The target is an RNA polymerase sigma-70 region 3 domain-containing protein from Myxococcota.

Target sequence: MSGLRPELAALVEDLVRGTAKGDSITLDAVGEAIGTRAIAPPEIDAMLSAIEARGRRVVSAEGGRGELHLKSVVAAARELRTELGRPPRPDEIAARAGLTTAEVQHALALARIMQR

Starting minibinder sequence: SRILRFSAEADAKYANRILILSELRSVYSDGAGPKMYMKDGRLFIEVDADNPEAVENMKEILRVFIKRYKNSDDPEVQKMVKGLEEIIKEVESQ

In silico complex, binder last:
Amino acid sequence: MSGLRPELAALVEDLVRGTAKGDSITLDAVGEAIGTRAIAPPEIDAMLSAIEARGRRVVSAEGGRGELHLKSVVAAARELRTELGRPPRPDEIAARAGLTTAEVQHALALARIMQR
Amino acid sequence: SRILRFSAEADAKYANRILILSELRSVYSDGAGPKMYMKDGRLFIEVDADNPEAVENMKEILRVFIKRYKNSDDPEVQKMVKGLEEIIKEVESQ
């Protein structure tokens, strides 16, 4: 439960309220709830863990926006890594991929869930 | 340096997820990691056996997939899971 600031905890409550125990919540729905808020990767992990602690499954819908953006994000990040000699920042990835920084951050959150 | 090569049968949908994770891990871990790609319905993995970080990164990527899918009802997924488990066993026997 802890580790979430009140704003993010409220988003978790909203997502959970719309579902029943055992239901699935998509990463696209989580990303839409986050919107354009500044959010750190550990905060995203905490949100997903809180959802799962409430008995919901967090799933990636195949072909969803997050998954499509993730392919573009990874391609851009790889190119930039080679060019820069360092890991690129989300805004640098966004410019290269033709996405917003928020879209890049949401895609990177999806990748972290896929690594769980 | 000594490059080890492995392969396993793979459904493109699931292999793409492994490839994405491998690419992302490589971007953020100083480029130390396996090379992975799809060819002819198989996932190929190449890793520098003399780089312990790359070997561990490869095993972690494969373990994430195995953990997530080991109880899947899909025979194609189970075949892939077993192939990845065999790759981990083989690299650990080096």
């Amino acid at each position: 439960m802890s580790g979430l600031r009140p704003e993010l905890a409220a988003l978790v409550e909203d997502l959970v309220r719309g579902t029943a125990k055992g239901d699935s919540i998509t990463l696209d729905a989580v990303g839409e709830a986050i919107g354009t808020r500044a959010i750190a990767p550990p905060e995203i992990d905490a949100m997903l863990s809180a959802i799962e602690a409430r008995g919901r499954r967090v799933v990636s819908a195949e072909g969803g926006r997050g998954e499509l953006h993730l392919k573009s994000v990874v391609a851009a990040a790889r190119e930039l890594r080679t060019e820069l000699g360092r890991p690129p920042r989300p805004d640098e990835i966004a410019a290269r991929a033709g996405l917003t920084t928020a879209e890049v951050q949401h895609a990177l959150a999806l990748a972290r869930i896929m690594q769980r | 340096s000594r490059i080890l090569r492995f392969s396993a049968e793979a459904d493109a949908k699931y292999a793409n997820r492994i490839l994405i994770l491998s690419e992302l891990r490589s971007v953020y871990s100083d480029g130390a990691g396996p090379k992975m790609y799809m060819k002819d319905g198989r996932l190929f993995i190449e890793v520098d056996a003399d780089n312990p970080e790359a070997v561990e990164n490869m095993k972690e990527i494969l373990r994430v997939f195995i953990k997530r899918y080991k109880n899947s009802d899909d025979p194609e997924v189970q075949k892939m899971v077993k192939g990845l488990e065999e790759i981990i066993k083989e690299v650990e026997s080096q």

All structures here are computed, and every verdict on binding is a prediction drawn from a modelled interface rather than a measurement.

The first round makes E23S in the binder's first helix. The starting design has no reliable placement on the target, so Glu23 has no assignable partners. Carrying E23S, the binder is predicted to be weaker than its parent. Its placement remains uncertain, leaving no contacts to explain the result.

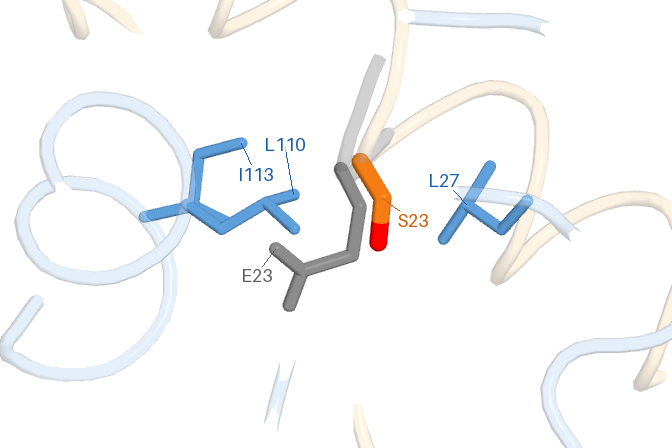
E23S near target Leu27, Leu110 and Ile113, with the old binder laid onto the new pose; in close-ups the old side chain is gray, the new one orange and target residues blue. These views use one predicted model apiece and draw its polar contacts as dashes; the discussion ignores those that don't recur across predictions.

L24A shortens the neighbouring leucine, whose partners are equally undefined. The change is predicted to hinder binding. No dependable pose emerges, though alanine offers less nonpolar surface to bury.

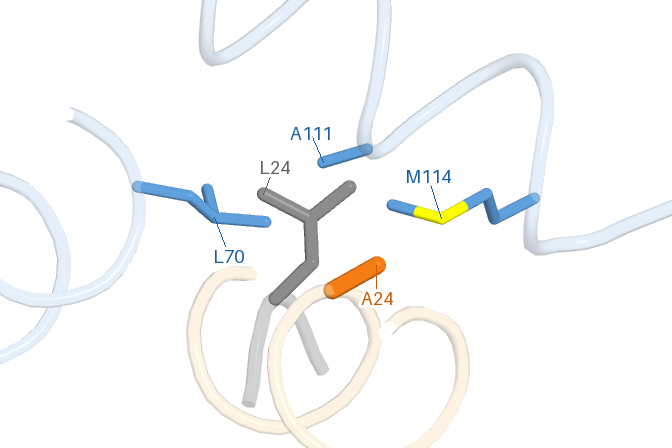
L24A with target Leu70, Ala111 and Met114, the old binder laid onto the new pose.

L24M gives the same unplaced leucine a flexible, unbranched replacement. The expected result is worse binding. The pose is still unresolved, but greasiness alone seems insufficient here, so leucine's shape may matter.

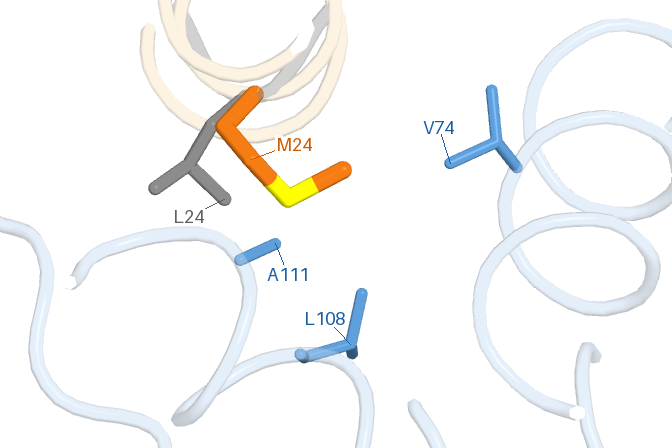
L24M with target Val74, Leu108 and Ala111, the old binder laid onto the new pose.

L24S tries a small polar residue at that position, again with no known contacts to go on. The predicted verdict is an impaired binder. Serine brings no settled pose and, like alanine, gives up most of leucine's hydrophobic bulk.

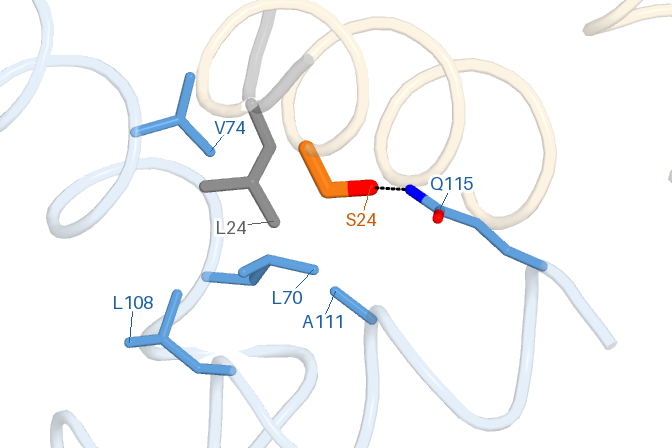
L24S with target Leu70, Val74, Leu108, Ala111 and Gln115.

R68K alters the binder's second helix, where Arg68 cannot yet be assigned a partner. With lysine, the binder is expected to be weaker than the parent. The pose stays uncertain; the charge is preserved, so arginine's broader hydrogen-bonding group may be what is missed.

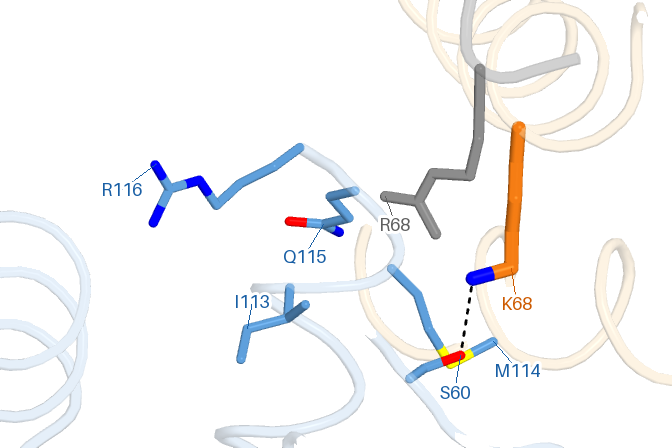
R68K with target Ser60, Ile113, Met114, Gln115 and Arg116.

S22N changes a first-helix serine, likewise without defined contacts. For this binder, the change is expected to help binding, and the variant becomes the parent. The binder now takes a definite pose, yet Asn22 makes no persistent contact with the target. Any benefit is presumably indirect.

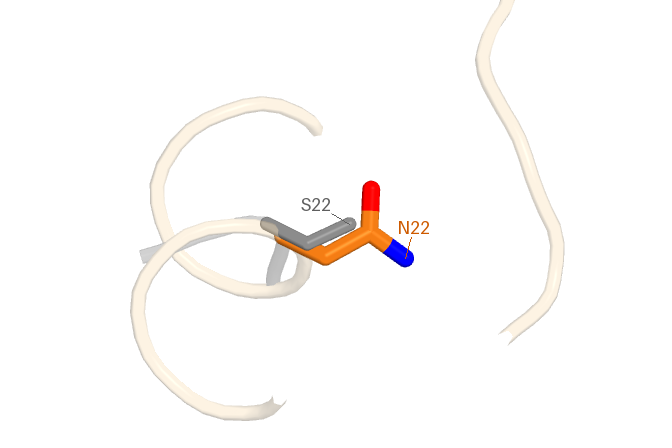
S22N, with no target residue close enough to be drawn.

S29G falls in the loop after the first helix, where the binder's Ser29 just grazes target Arg81. In short, predicted binding is worse. The pose becomes unreliable. So light a contact hardly explains this, and glycine may instead loosen the end of the helix.

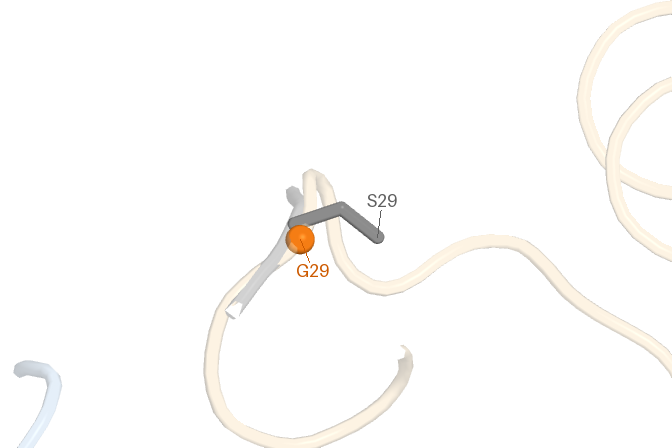
S29G, with no target residue near enough to appear.

E23P replaces a glutamate that now rests against target Val74 and forms a salt bridge with target Arg78. This variant is predicted to be severely impaired. It has no dependable pose. Proline removes the charge and lacks the backbone hydrogen that a helix needs, so both the contact and its support probably suffer.

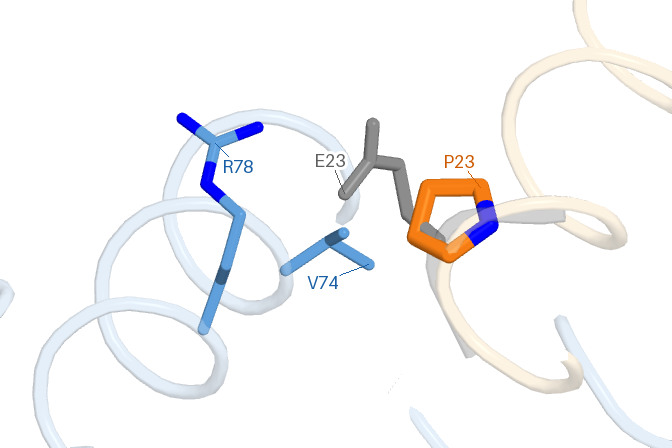
E23P with target Val74 and Arg78, the variant laid onto the earlier design's pose.

E23D+V27P+R68Q changes that glutamate and two other binder residues. Val27 lies against target Ala77, Arg78 and Pro88, with a backbone hydrogen bond to Arg81, while Arg68 hydrogen-bonds to the backbone of target Ile113 and Arg116. Carrying all three, the binder is predicted to be weaker. Its placement is lost. A shorter acid, a helix-disrupting proline and a missing positive charge are all plausible causes, and cannot be separated.

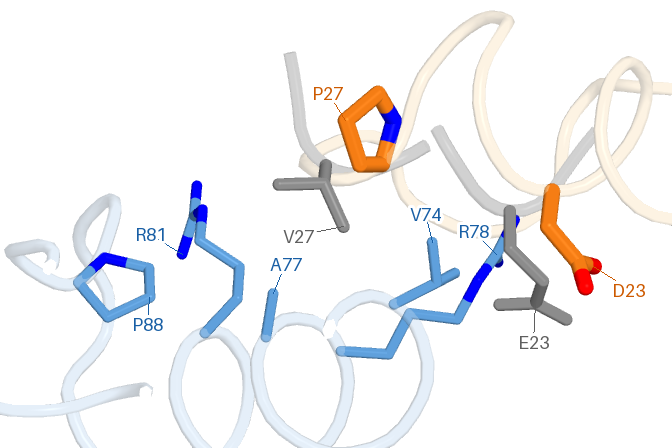
V27P and E23D with target Val74, Ala77, Arg78, Arg81 and Pro88.

V27N changes only the valine nestled among target Ala77, Arg78 and Pro88. The substitution is predicted to hinder binding. No reliable pose remains, perhaps because a polar amide is poorly suited to a niche lined by a methyl group, a proline ring and an arginine's hydrocarbon stem.

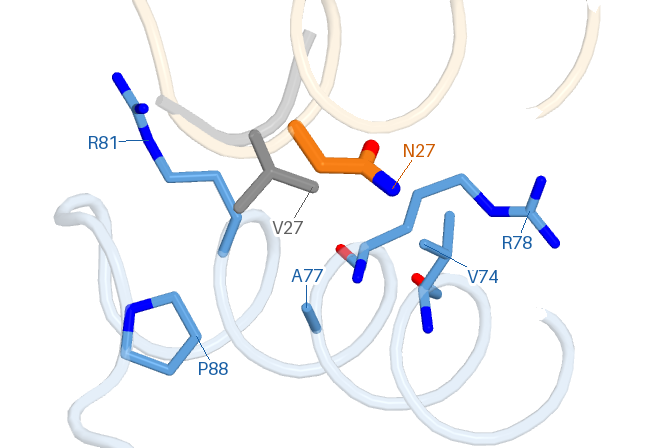
V27N with target Val74, Ala77, Arg78, Arg81 and Pro88, the variant laid onto the earlier design's pose.

S7V+R17E+V64S spans the binder's first strand and its first two helices. Ser7 has no lasting target contact, Arg17 pairs with target Glu67 and leans on Met114, and Val64 touches target Gln115. The expected outcome is better binding, and all three changes are carried forward. Val7 remains out of contact and Ser64 still touches Gln115. Glu17 stays on Met114 and trades the salt bridge for a hydrogen bond to target Ser60, while binder Lys67 gains a salt bridge to target Asp45. The new polar contacts may outweigh the lost pair, but no single change can be credited.

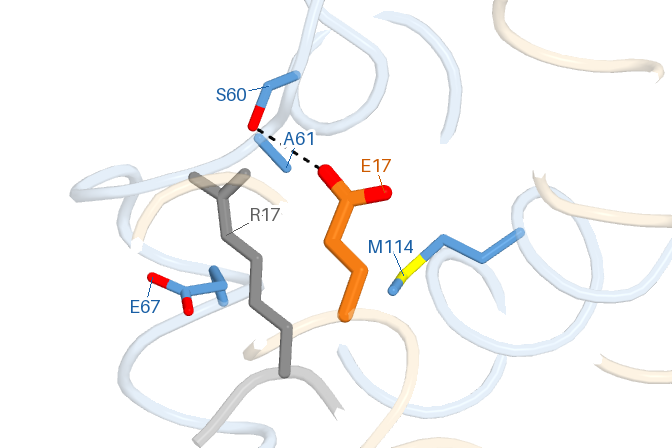
R17E with target Ser60, Ala61, Glu67 and Met114.

I20E puts an acid in the first helix, where Ile20 sits against target Leu70. The predicted verdict is a heavily impaired binder. The pose shifts, with Glu20 touching target Val74 and forming a salt bridge to Arg78. The charge seems ill suited to the nonpolar site, and a new salt bridge apparently does not compensate.

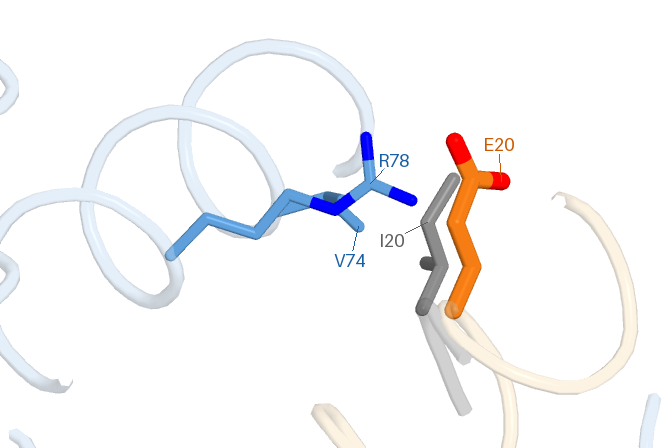
I20E with target Val74 and Arg78, the old binder laid onto the new pose.

L24W+K67N+R68Q alters three contacting residues. Binder Leu24 lies on target Val74, and binder Lys67 pairs with target Asp45 and hydrogen-bonds to the backbone of Arg116. Binder Arg68 touches target Met114 and bonds to its backbone, close to the like charge of Arg116. With these changes, the binder is modelled as much weaker. The pose cannot be trusted. Tryptophan may crowd the interface while the two amides give up positive charges, though their shares are unknown.

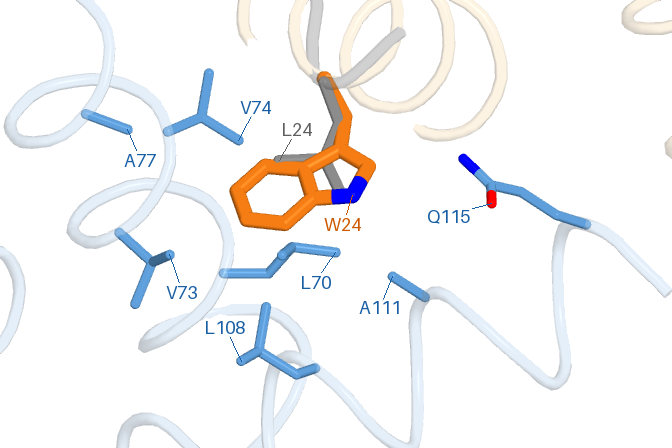
L24W with target Leu70, Val73, Val74, Ala77, Leu108, Ala111 and Gln115.

E17K+L24N+K67S revisits the binder's Leu24 and Lys67, with the partners just described, and reverses the charge of Glu17, which contacts target Ser60 and Met114. The combination is expected to hinder binding greatly. Again there is no settled pose. Making a hydrophobic contact polar and removing the partner of target Asp45 could each be costly, and the effect of Lys17 is not isolated.

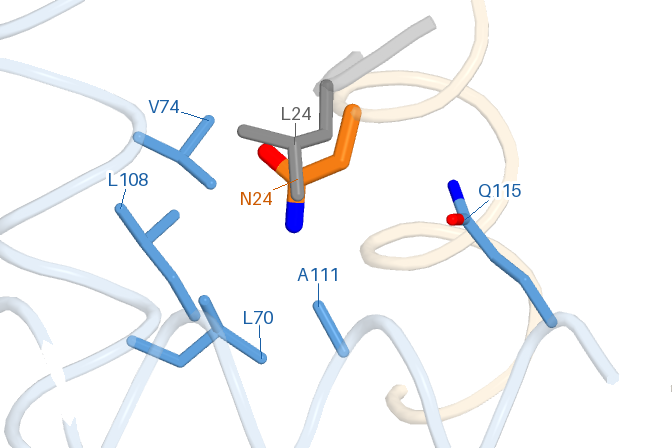
L24N with target Leu70, Val74, Leu108, Ala111 and Gln115, the variant laid onto the earlier design's pose.

A32G trims a binder loop residue that has no regular contact with the target. Put briefly, predicted binding is better, and this variant becomes the parent. Gly32 also stays out of contact, but binder Ile20 now reaches target Val74, and binder Tyr28 and Ser64 hydrogen-bond to the backbone of target Pro88 and Gln115, respectively. A more flexible loop may let the helices seat more closely.

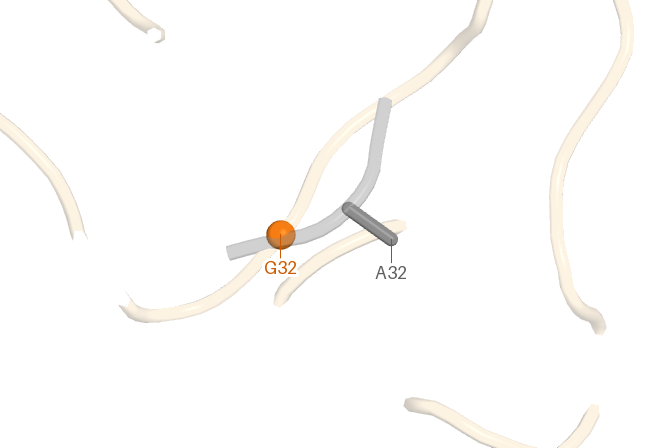
A32G, with no target residue within drawing distance.

A8V+I20E+M58L combines changes at Ala8 in the first strand and Met58 in the second helix, neither in steady contact, with one at Ile20, which spans target Leu70 and Val74. The variant is predicted to be an impaired binder. Val8 and Leu58 stay out of contact, and Glu20 moves onto target Lys71. Binder Val27 gains contact with target Arg81, but the hydrogen bonds from Tyr28 and Ser64 disappear. Glu20 is the likeliest cause, given its predicted cost when tried alone.

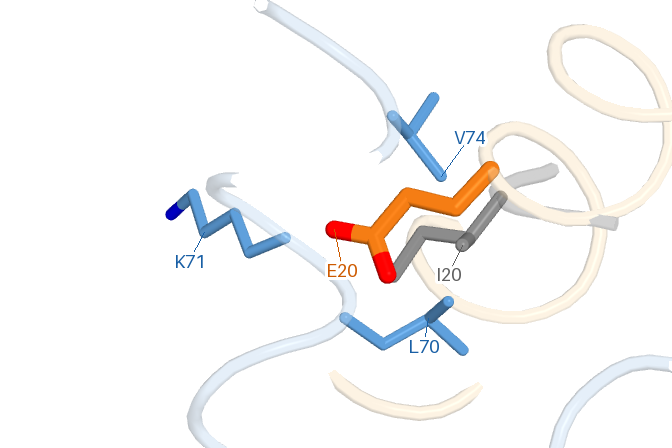
I20E with target Leu70, Lys71 and Val74.

Y28F removes the hydroxyl from a tyrosine at the end of the first helix, which rests on target Pro87 and hydrogen-bonds to the backbone of Pro88. Carrying it, the binder is expected to be far weaker than the parent. Phe28 lies against target Ile93 instead, and binder Ser64 loses its bond to target Gln115. Binder Glu17 is no longer near the like charge of target Glu67, to no evident net benefit. The hydroxyl appears to anchor the ring and help position the whole binder.

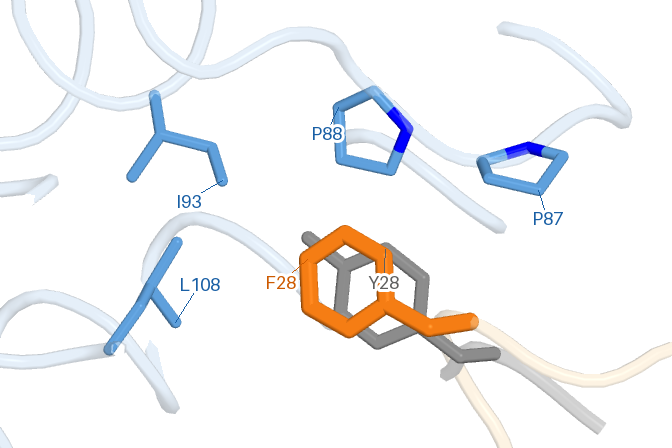
Y28F with target Pro87, Pro88, Ile93 and Leu108.

E23Y puts an aromatic ring in place of the glutamate that touches target Val74 and Arg78 and pairs with the latter's charge. The change is predicted to hinder binding severely. No reliable pose is found. Tyrosine cannot form the salt bridge, and the serine, proline and aspartate variants also fit a need for both negative charge and reach.

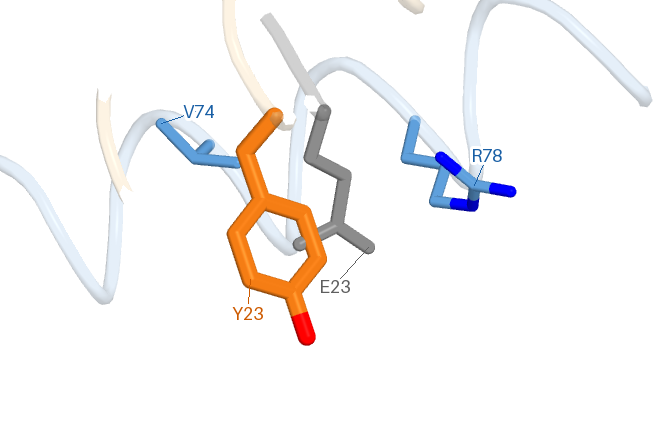
E23Y with target Val74 and Arg78.

I20E+Y37M+N71D again replaces the isoleucine on target Leu70 and Val74, together with the binder's Tyr37 in the second strand and Asn71 in a loop, both without persistent contacts. The computed result is much worse binding. None of the new residues holds a target contact, binder Val27 leaves target Arg78, and Tyr28 loses its bond to target Pro88. Glu20 is again suspect, although the other changes may contribute.

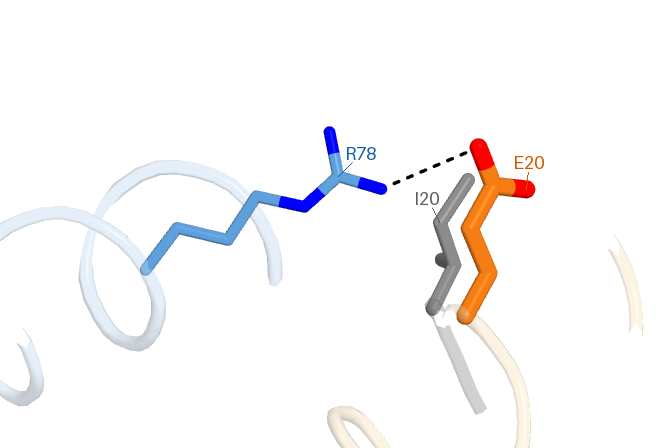
I20E with target Arg78, the old binder laid onto the new pose.

The best design overall is S7V+R17E+S22N+A32G+V64S, which has a confidently modelled interface and is predicted to bind far better than the start.

Final sequence: SRILRFVAEADAKYANEILILNELRSVYSDGGGPKMYMKDGRLFIEVDADNPEAVENMKEILRSFIKRYKNSDDPEVQKMVKGLEEIIKEVESQ

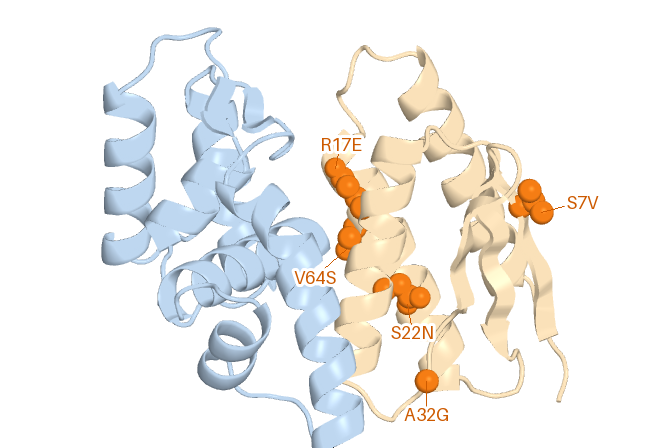
The final complex, with the target pale blue, the binder pale orange and side chains that differ from the start as orange spheres.

For this target, the predictions favor a first helix with a well-fitted nonpolar face. Binder Ile20 covers target Leu70 and Val74, Leu24 meets Val74 and Leu108, Leu21 lies on Ala111, Met114 and Gln115, and Val27 sits among Ala77, Arg78 and Pro88. Beside these, the models prefer glutamate at binder position 23 to reach target Arg78, and tyrosine at 28 to bond with the backbone of target Pro88.

Polar contacts surround this core. Binder Lys13, Asp30 and Lys67 pair with target Glu62, Arg81 and Asp45, respectively, while binder Ser64 and Arg68 hydrogen-bond to the backbone of target Gln115 and Met114. Binder Tyr69 rests on target Ser60, and Glu17 on target Met114 despite the nearby Glu67. Most of these positions were never varied alone, so their preferences are less certain.

The predictions disfavor an acid at binder position 20, every replacement tried at 23 and 24, asparagine or proline at 27, and loss of the Tyr28 hydroxyl. Away from the contact surface they favor Asn22 and Gly32, but not glycine at 29, so changes there are best judged by how they seat the rest of the binder.